The target is AmaP, an alkaline shock response membrane anchor protein from Staphylococcus, possibly just one domain of it: IILVFSLFAPTHRKPGLYKFYKDGHIYISRKSIEKVVYDTMANYEQLMQPNVVTKCYSKKKKSYIDVKADFFLPDDTHARTLTENIRTDIKKNVEYFTEIPVRKLEVNVKDQKSPSSPRVL

We start from this 92-residue minibinder: HNSSSEEEKRARRFLKLLVELLLDIEVDDNSPSAYKAILRKLARAVEDLMKAGISDRKLQRLHQKVVALRASENISKEEFKRILNEVKAFVS

Co-folded model of the target and the binder:
């Protein structure tokens, strides 16, 4: 019975990030980090339906950030250069704001599948 | 069309984002290093806007306030929030 309550103790990640200094720390919410990513992406008018997921890890006064960003592009958009620029900008802005490294950064362009053509025989 | 106008817009947007995010963070009450690091970043963002745009006496005064607060021996959470709100009001 006592063990059951211990299983619900704080073993899950906090929805935020710690930046540690020699005499203390600051706490930065996951929402704040995602706002930086969305603002960065907002500079790119071609992006449709952007979606951002961040994961924040804080262990033994070490912190890192994982970011996954996905969006759609118009059919006539050259995606490779655009995604490279977005990736670079996200990393720069997040690390500038937090001073914590972005460990993993995924930028995915989702394709909108064409409807299947009906087939006759 | 004016590239310096575009620089000013980017710097203003960045400063506005930075201030809004800094108002949301939680700072260890007795961490001078944390406050100083944050105020250095804020001072740099204000300076970047000054360099990108038309020099504004109100903006210059805000920059001086940020630098002075960073240099002070004791930085209270109230003073920190107050200067953030002053900068926020300027960039709104």

The site has two parts. The binder's first helix lies against the target's helices, around Val36, Asp39, Tyr96 and Phe97. The following loop pairs with a target strand at His25 and Tyr27, and the second helix runs from target Asp23 and Tyr21 back toward Tyr96. Every structure and binding outcome we discuss is computed rather than measured. Swaps are always in the binder.

## Variant 1: Ser31→Arg

With Ser31→Arg, predicted binding is greatly reduced. This loop serine hydrogen-bonds to target Asp23 and rests against Gly24. Arginine still touches Asp23 but loses the bond, suggesting that a well-placed hydroxyl matters more here than an opposite charge.

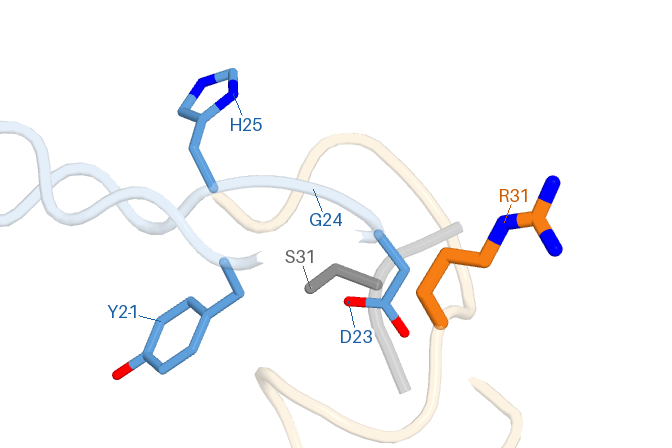
Ser31→Arg near target Tyr21, Asp23, Gly24 and His25, with the old side chain gray, the new one orange and target residues blue. Dashes in these pictures mark polar contacts in a single prediction; the text follows the consensus of the predictions, so the two can differ.

## Variant 2: Glu73→Gly

Glu73→Gly leaves predicted binding essentially unchanged. Neither residue makes a lasting contact with the target from this loop position, and we keep the starting design.

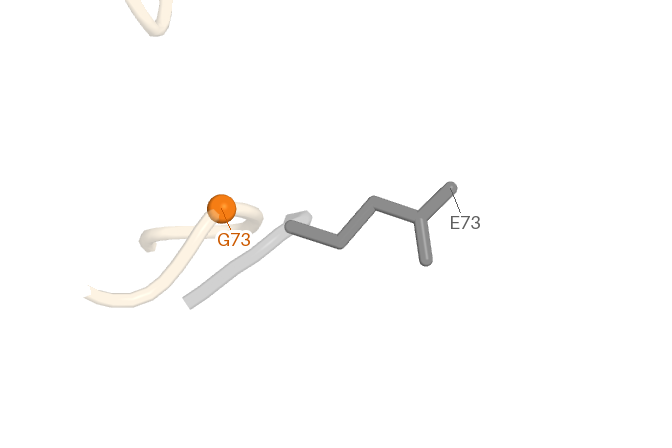
Glu73→Gly, with no target residue near enough to show.

## Variant 3: Asp28→Ser/Arg44→Lys

Predicted affinity increases with Asp28→Ser/Arg44→Lys. In the loop, serine keeps the backbone pairing with target His25 and adds hydrogen bonds to that residue's backbone and side chain. Position 44, in the second helix, only grazes target Tyr96 either way. The contacts point toward the serine, but the swaps are not tested separately. Both enter the running best.

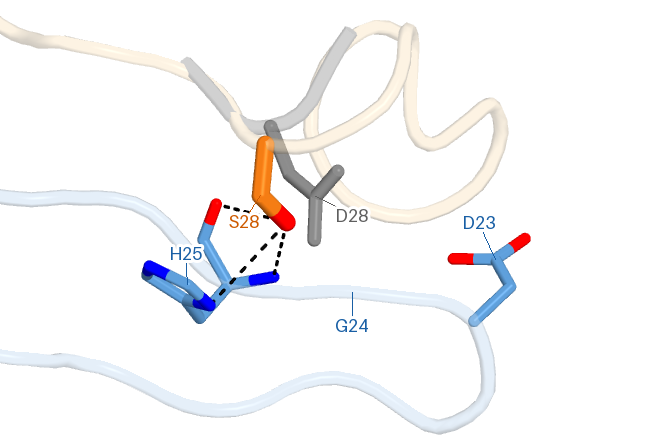
Asp28→Ser beside target Asp23, Gly24 and His25.

## Variant 4: Leu18→Arg/Val27→Ile

Predicted binding is about the same after Leu18→Arg/Val27→Ile. In the first helix, arginine retains leucine's contact with target Phe97 and adds a hydrogen bond to Tyr96. In the loop, isoleucine only brushes target Ile26, where valine sits snugly. Gain and loss may cancel, and neither swap is kept.

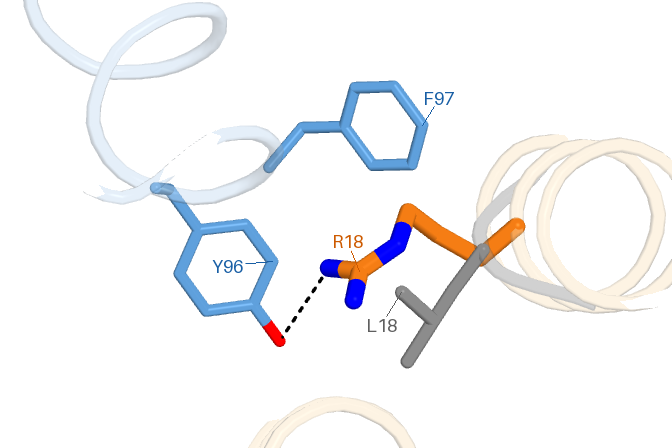
Leu18→Arg beside target Tyr96 and Phe97.

## Variant 5: Ala34→Thr

Ala34→Thr is expected to reduce affinity. This second-helix position stays against target Tyr21 and gains hydrogen bonds to Asp23. However, binder Ser31 shifts its bond from that aspartate's side chain to its backbone. The branched threonine may disturb an arrangement that already fits.

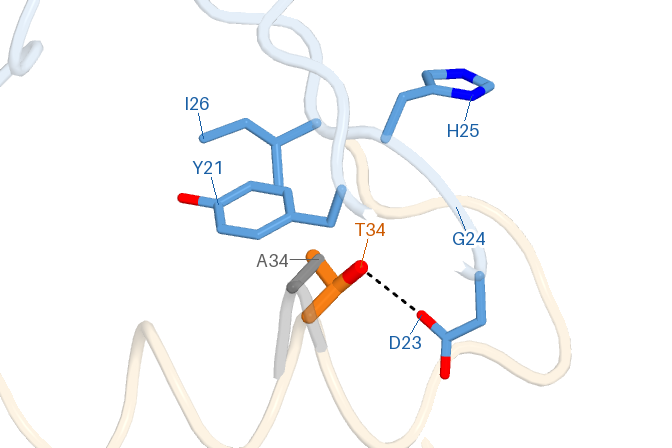
Ala34→Thr among target Tyr21, Asp23 and Ile26.

## Variant 6: Ser31→Val/Asp48→Glu

Predicted affinity decreases with Ser31→Val/Asp48→Glu. Valine touches target Tyr21, Asp23 and Gly24 but has no hydroxyl to offer Asp23. In the second helix, position 48 loses its faint contact with target Tyr96. The missing hydrogen bond is a plausible cause, though either swap could contribute.

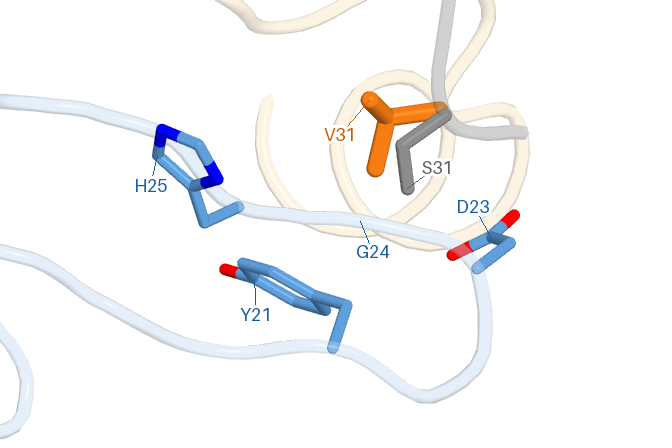
Ser31→Val near target Tyr21, Asp23 and Gly24.

## Variant 7: Ser31→Gly

With Ser31→Gly, predicted binding is reduced. Glycine hardly reaches target Asp23, and the hydrogen bond disappears. Since removing the side chain also hurts, crowding alone seems unlikely to explain this position's preference for serine.

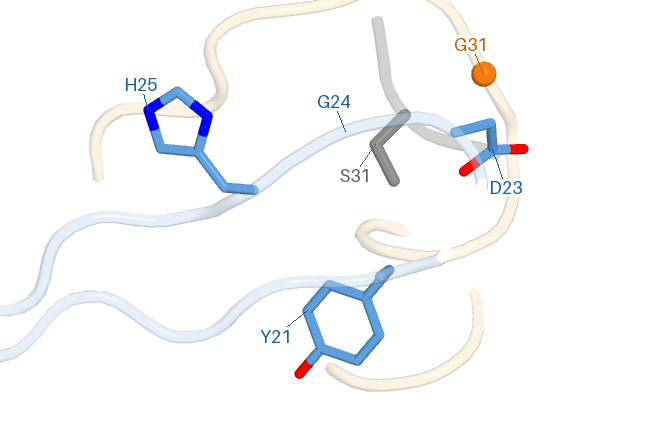
Ser31→Gly near target Asp23, Gly24 and His25.

## Variant 8: Asp24→Met

Asp24→Met has little effect on predicted affinity. At the end of the first helix, a hydrogen bond to target Ser32 gives way to packing against the same residue. Either appears acceptable, and the running best keeps aspartate.

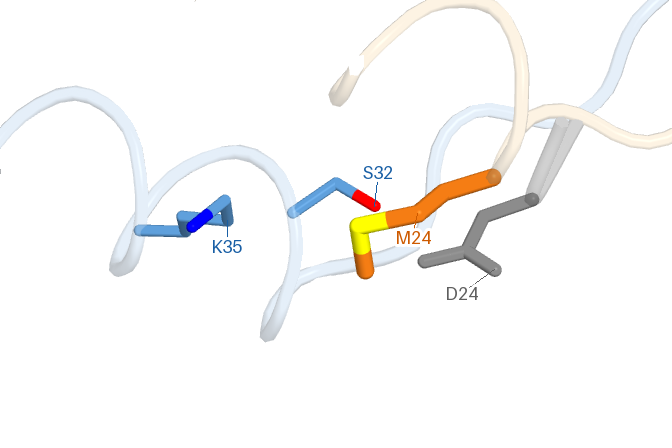
Asp24→Met beside target Ser32 and Lys35.

## Variant 9: Ile25→Tyr/Ser31→His

Predicted affinity decreases sharply with Ile25→Tyr/Ser31→His. The loop tyrosine keeps contact with target Ile28, adds Ile26 and hydrogen-bonds to the backbone of Phe97. Histidine bonds to the target backbone at Asp23 and Gly24, giving up serine's bond to the aspartate side chain. We cannot divide the blame, but extra contacts evidently need not mean a better fit.

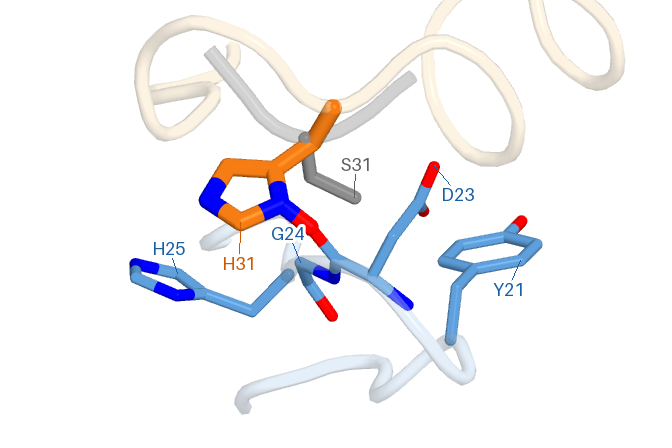
Ser31→His near target Asp23, Gly24 and His25.

## Variant 10: Ile38→Gly

Ile38→Gly improves predicted binding. In the running best, this second-helix isoleucine only skims target Ile26, and glycine makes no stable contact. Elsewhere, binder Arg10 and Lys44 settle against target Asn43 and Tyr96, respectively, while other contacts go, including binder Glu26's salt bridge to target Lys14. The contacts don't clearly explain the gain. Gly38 joins the running best.

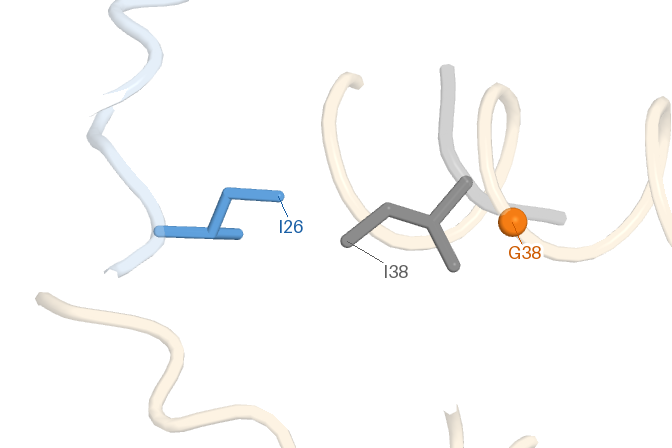
Ile38→Gly beside target Ile26.

## Variant 11: Ser33→Arg

Ser33→Arg is expected to reduce affinity. Near the start of the second helix, serine bonds to target Asp23 through both backbone and side chain. Arginine keeps only the backbone bond and brings its positive charge close to target Lys22. Both the lost bond and the repulsion probably count against it.

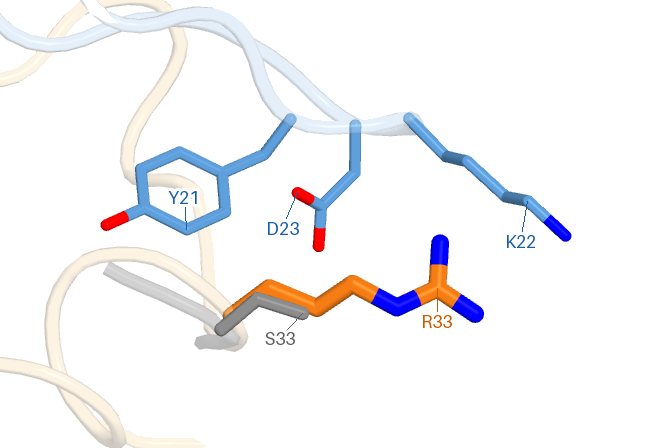
Ser33→Arg beside target Tyr21, Lys22 and Asp23.

## Variant 12: Leu21→Lys/Arg40→His

Predicted binding is much reduced by Leu21→Lys/Arg40→His. The first-helix leucine rests on target Ser32 and Phe97. Lysine keeps those contacts but puts a like charge beside target Lys35. In the second helix, histidine loses arginine's salt bridge to target Glu99. Either electrostatic change could be costly.

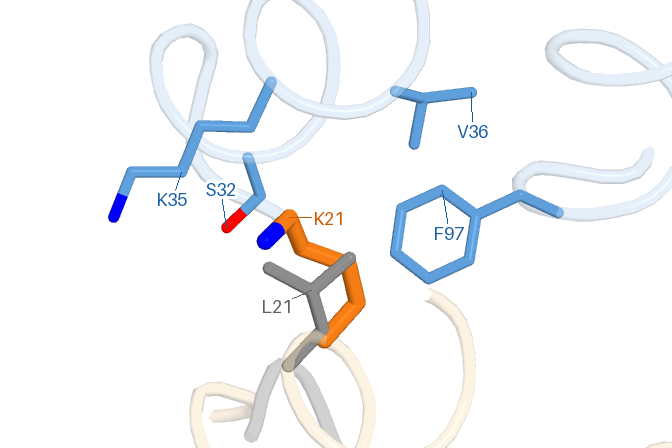
Leu21→Lys among target Ser32, Lys35, Val36 and Phe97.

## Variant 13: Leu17→Arg/Ser28→Ala

With Leu17→Arg/Ser28→Ala, predicted affinity decreases. Arginine keeps the first helix's contacts with target Lys35, Val36 and Asp39 and reaches Phe97, but places a charge on a partly hydrophobic surface. Alanine preserves the backbone pairing with target His25 while losing serine's additional hydrogen bonds. Both changes may matter.

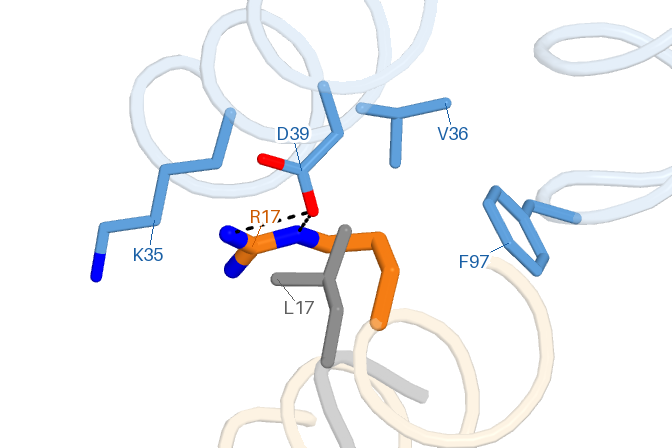
Leu17→Arg among target Lys35, Val36, Asp39 and Phe97.

## Variant 14: Phe14→His/Leu21→Thr

Phe14→His/Leu21→Thr is expected to reduce affinity substantially. Histidine still meets target Tyr96 and also touches Phe97, but the shorter threonine loses Phe97 and scarcely reaches target Ser32 and Val36. Together, the swaps make this face of the first helix more polar, which probably suits the aromatic patch poorly.

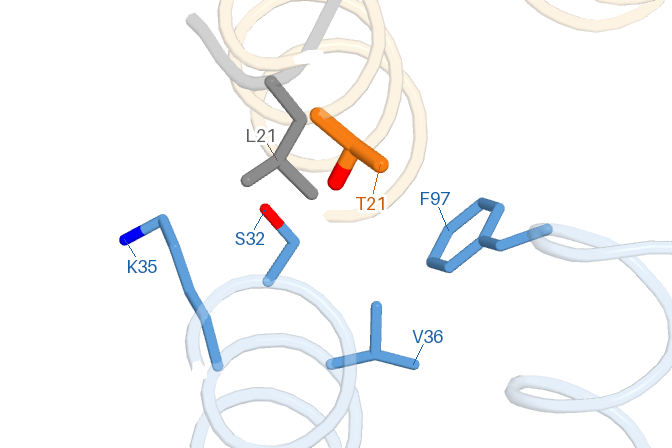
Leu21→Thr among target Ser32, Lys35, Val36 and Phe97.

## Variant 15: Ala34→Gly

Ala34→Gly reduces predicted binding. Alanine's methyl group sits against target Tyr21, whereas glycine only grazes Tyr21 and Ile26 and may loosen the helix. Recall that threonine also fares worse, so alanine seems to be about the size this spot accepts.

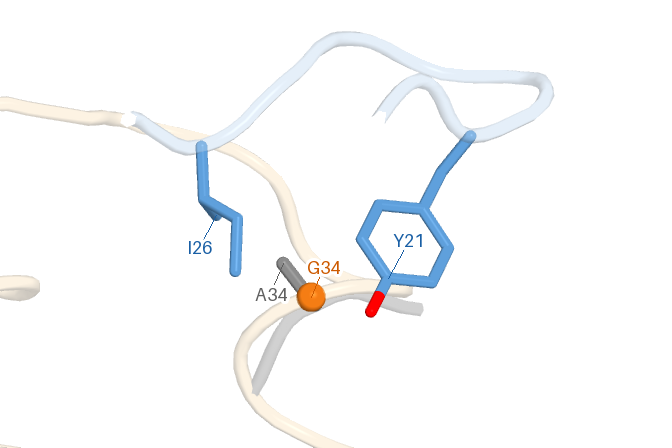
Ala34→Gly beside target Tyr21 and Ile26.

## Variant 16: Glu26→His/Ala37→Arg

Predicted affinity falls with Glu26→His/Ala37→Arg. In the second helix, arginine keeps contact with target Tyr21 and gains a salt bridge to Glu99. But loop position 26 loses its backbone pairing with target Tyr27. That loss may outweigh the new bridge, although neither swap is tested alone.

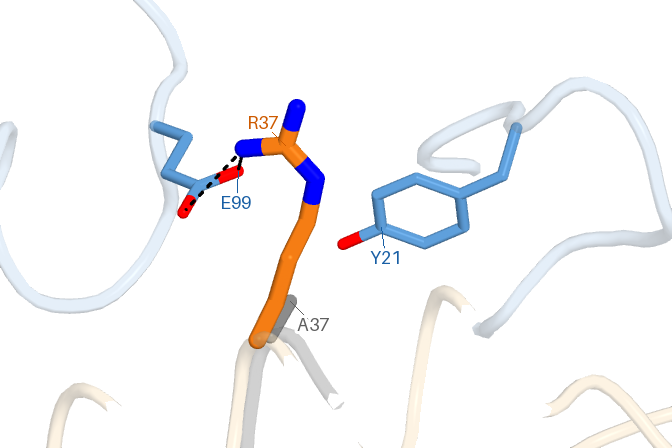
Ala37→Arg beside target Tyr21 and Glu99.

## Variant 17: Arg10→Gln/Arg13→Lys

After Arg10→Gln/Arg13→Lys, predicted binding is reduced. In the first helix, Arg10 leans on target Asn43, while Arg13 forms a salt bridge with target Asp39 and hydrogen-bonds to its backbone and to Asn43. Glutamine keeps only a marginal contact, and lysine holds none. Positive charge alone apparently cannot replace arginine's broad hydrogen-bonding group, though both swaps may contribute.

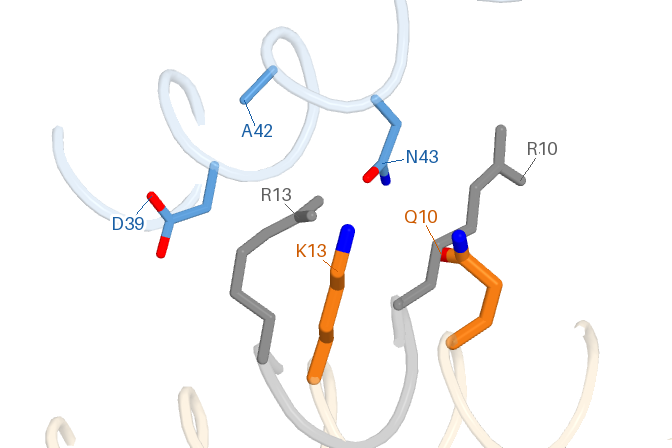
Arg10→Gln/Arg13→Lys near target Asp39, Ala42 and Asn43.

## Variant 18: Lys41→Val

Lys41→Val is expected to enhance affinity. This second-helix position gives up a salt bridge to target Glu99, a backbone hydrogen bond to Tyr96 and contact with Phe97, yet stays against Tyr96 and Glu99. Meanwhile, binder Phe14, Leu18 and Leu21 gain contacts with target Asn93, Tyr96 and Lys35, respectively. A compact hydrophobic side chain may let the first helix settle closer. We keep the valine.

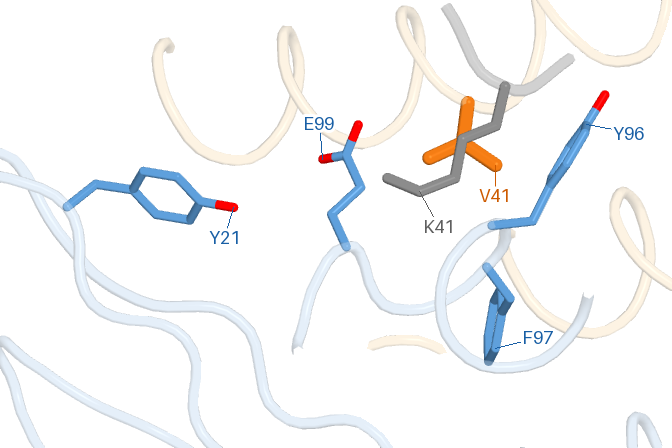
Lys41→Val among target Tyr21, Tyr96, Phe97 and Glu99.

## The design and its target

The overall best carries Asp28→Ser/Ile38→Gly/Lys41→Val/Arg44→Lys. Its predicted binding is greatly improved over the start, and its interface is modelled with confidence.

Here is its sequence: HNSSSEEEKRARRFLKLLVELLLDIEVSDNSPSAYKAGLRVLAKAVEDLMKAGISDRKLQRLHQKVVALRASENISKEEFKRILNEVKAFVS

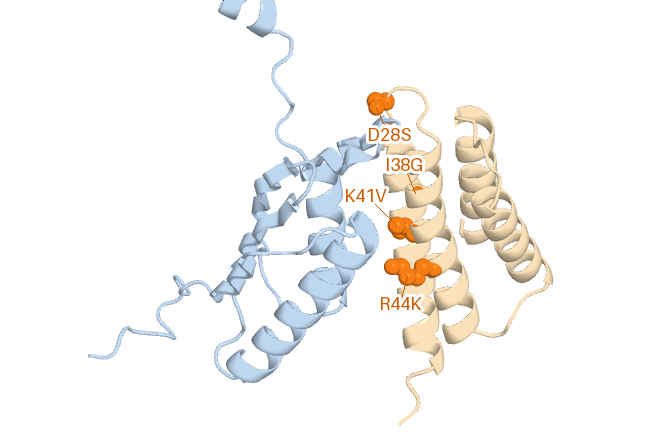
The final complex, with the target pale blue, the binder pale orange and side chains that differ from the start as orange spheres.

So what does AmaP want from a binder? On the first helix, the predictions favor a hydrophobic face of Phe14, Leu17, Leu18 and Leu21 over target Val36, Tyr96 and Phe97. Beside it, they favor arginines at binder positions 10 and 13, facing target Asn43 and Asp39.

Through the loop and into the second helix, they favor backbone pairing from binder positions 26 and 28 to target Tyr27 and His25, supported by small hydroxyl side chains. Binder Ser28 bonds to target His25, while Ser31 and Ser33 bond to target Asp23.

Further along the binder, the preferred residues are compact: alanine at 34 against target Tyr21, glycine at 38, and valine at 41 against target Tyr96. Binder Arg40 supplies the salt bridge to target Glu99.

The predictions argue against replacing the serines around target Asp23, breaking the strand pairing, making binder positions 14, 17 and 21 polar, or placing positive charges beside target Lys22 and Lys35. Several of these warnings come from paired swaps, so they are less certain for any single position.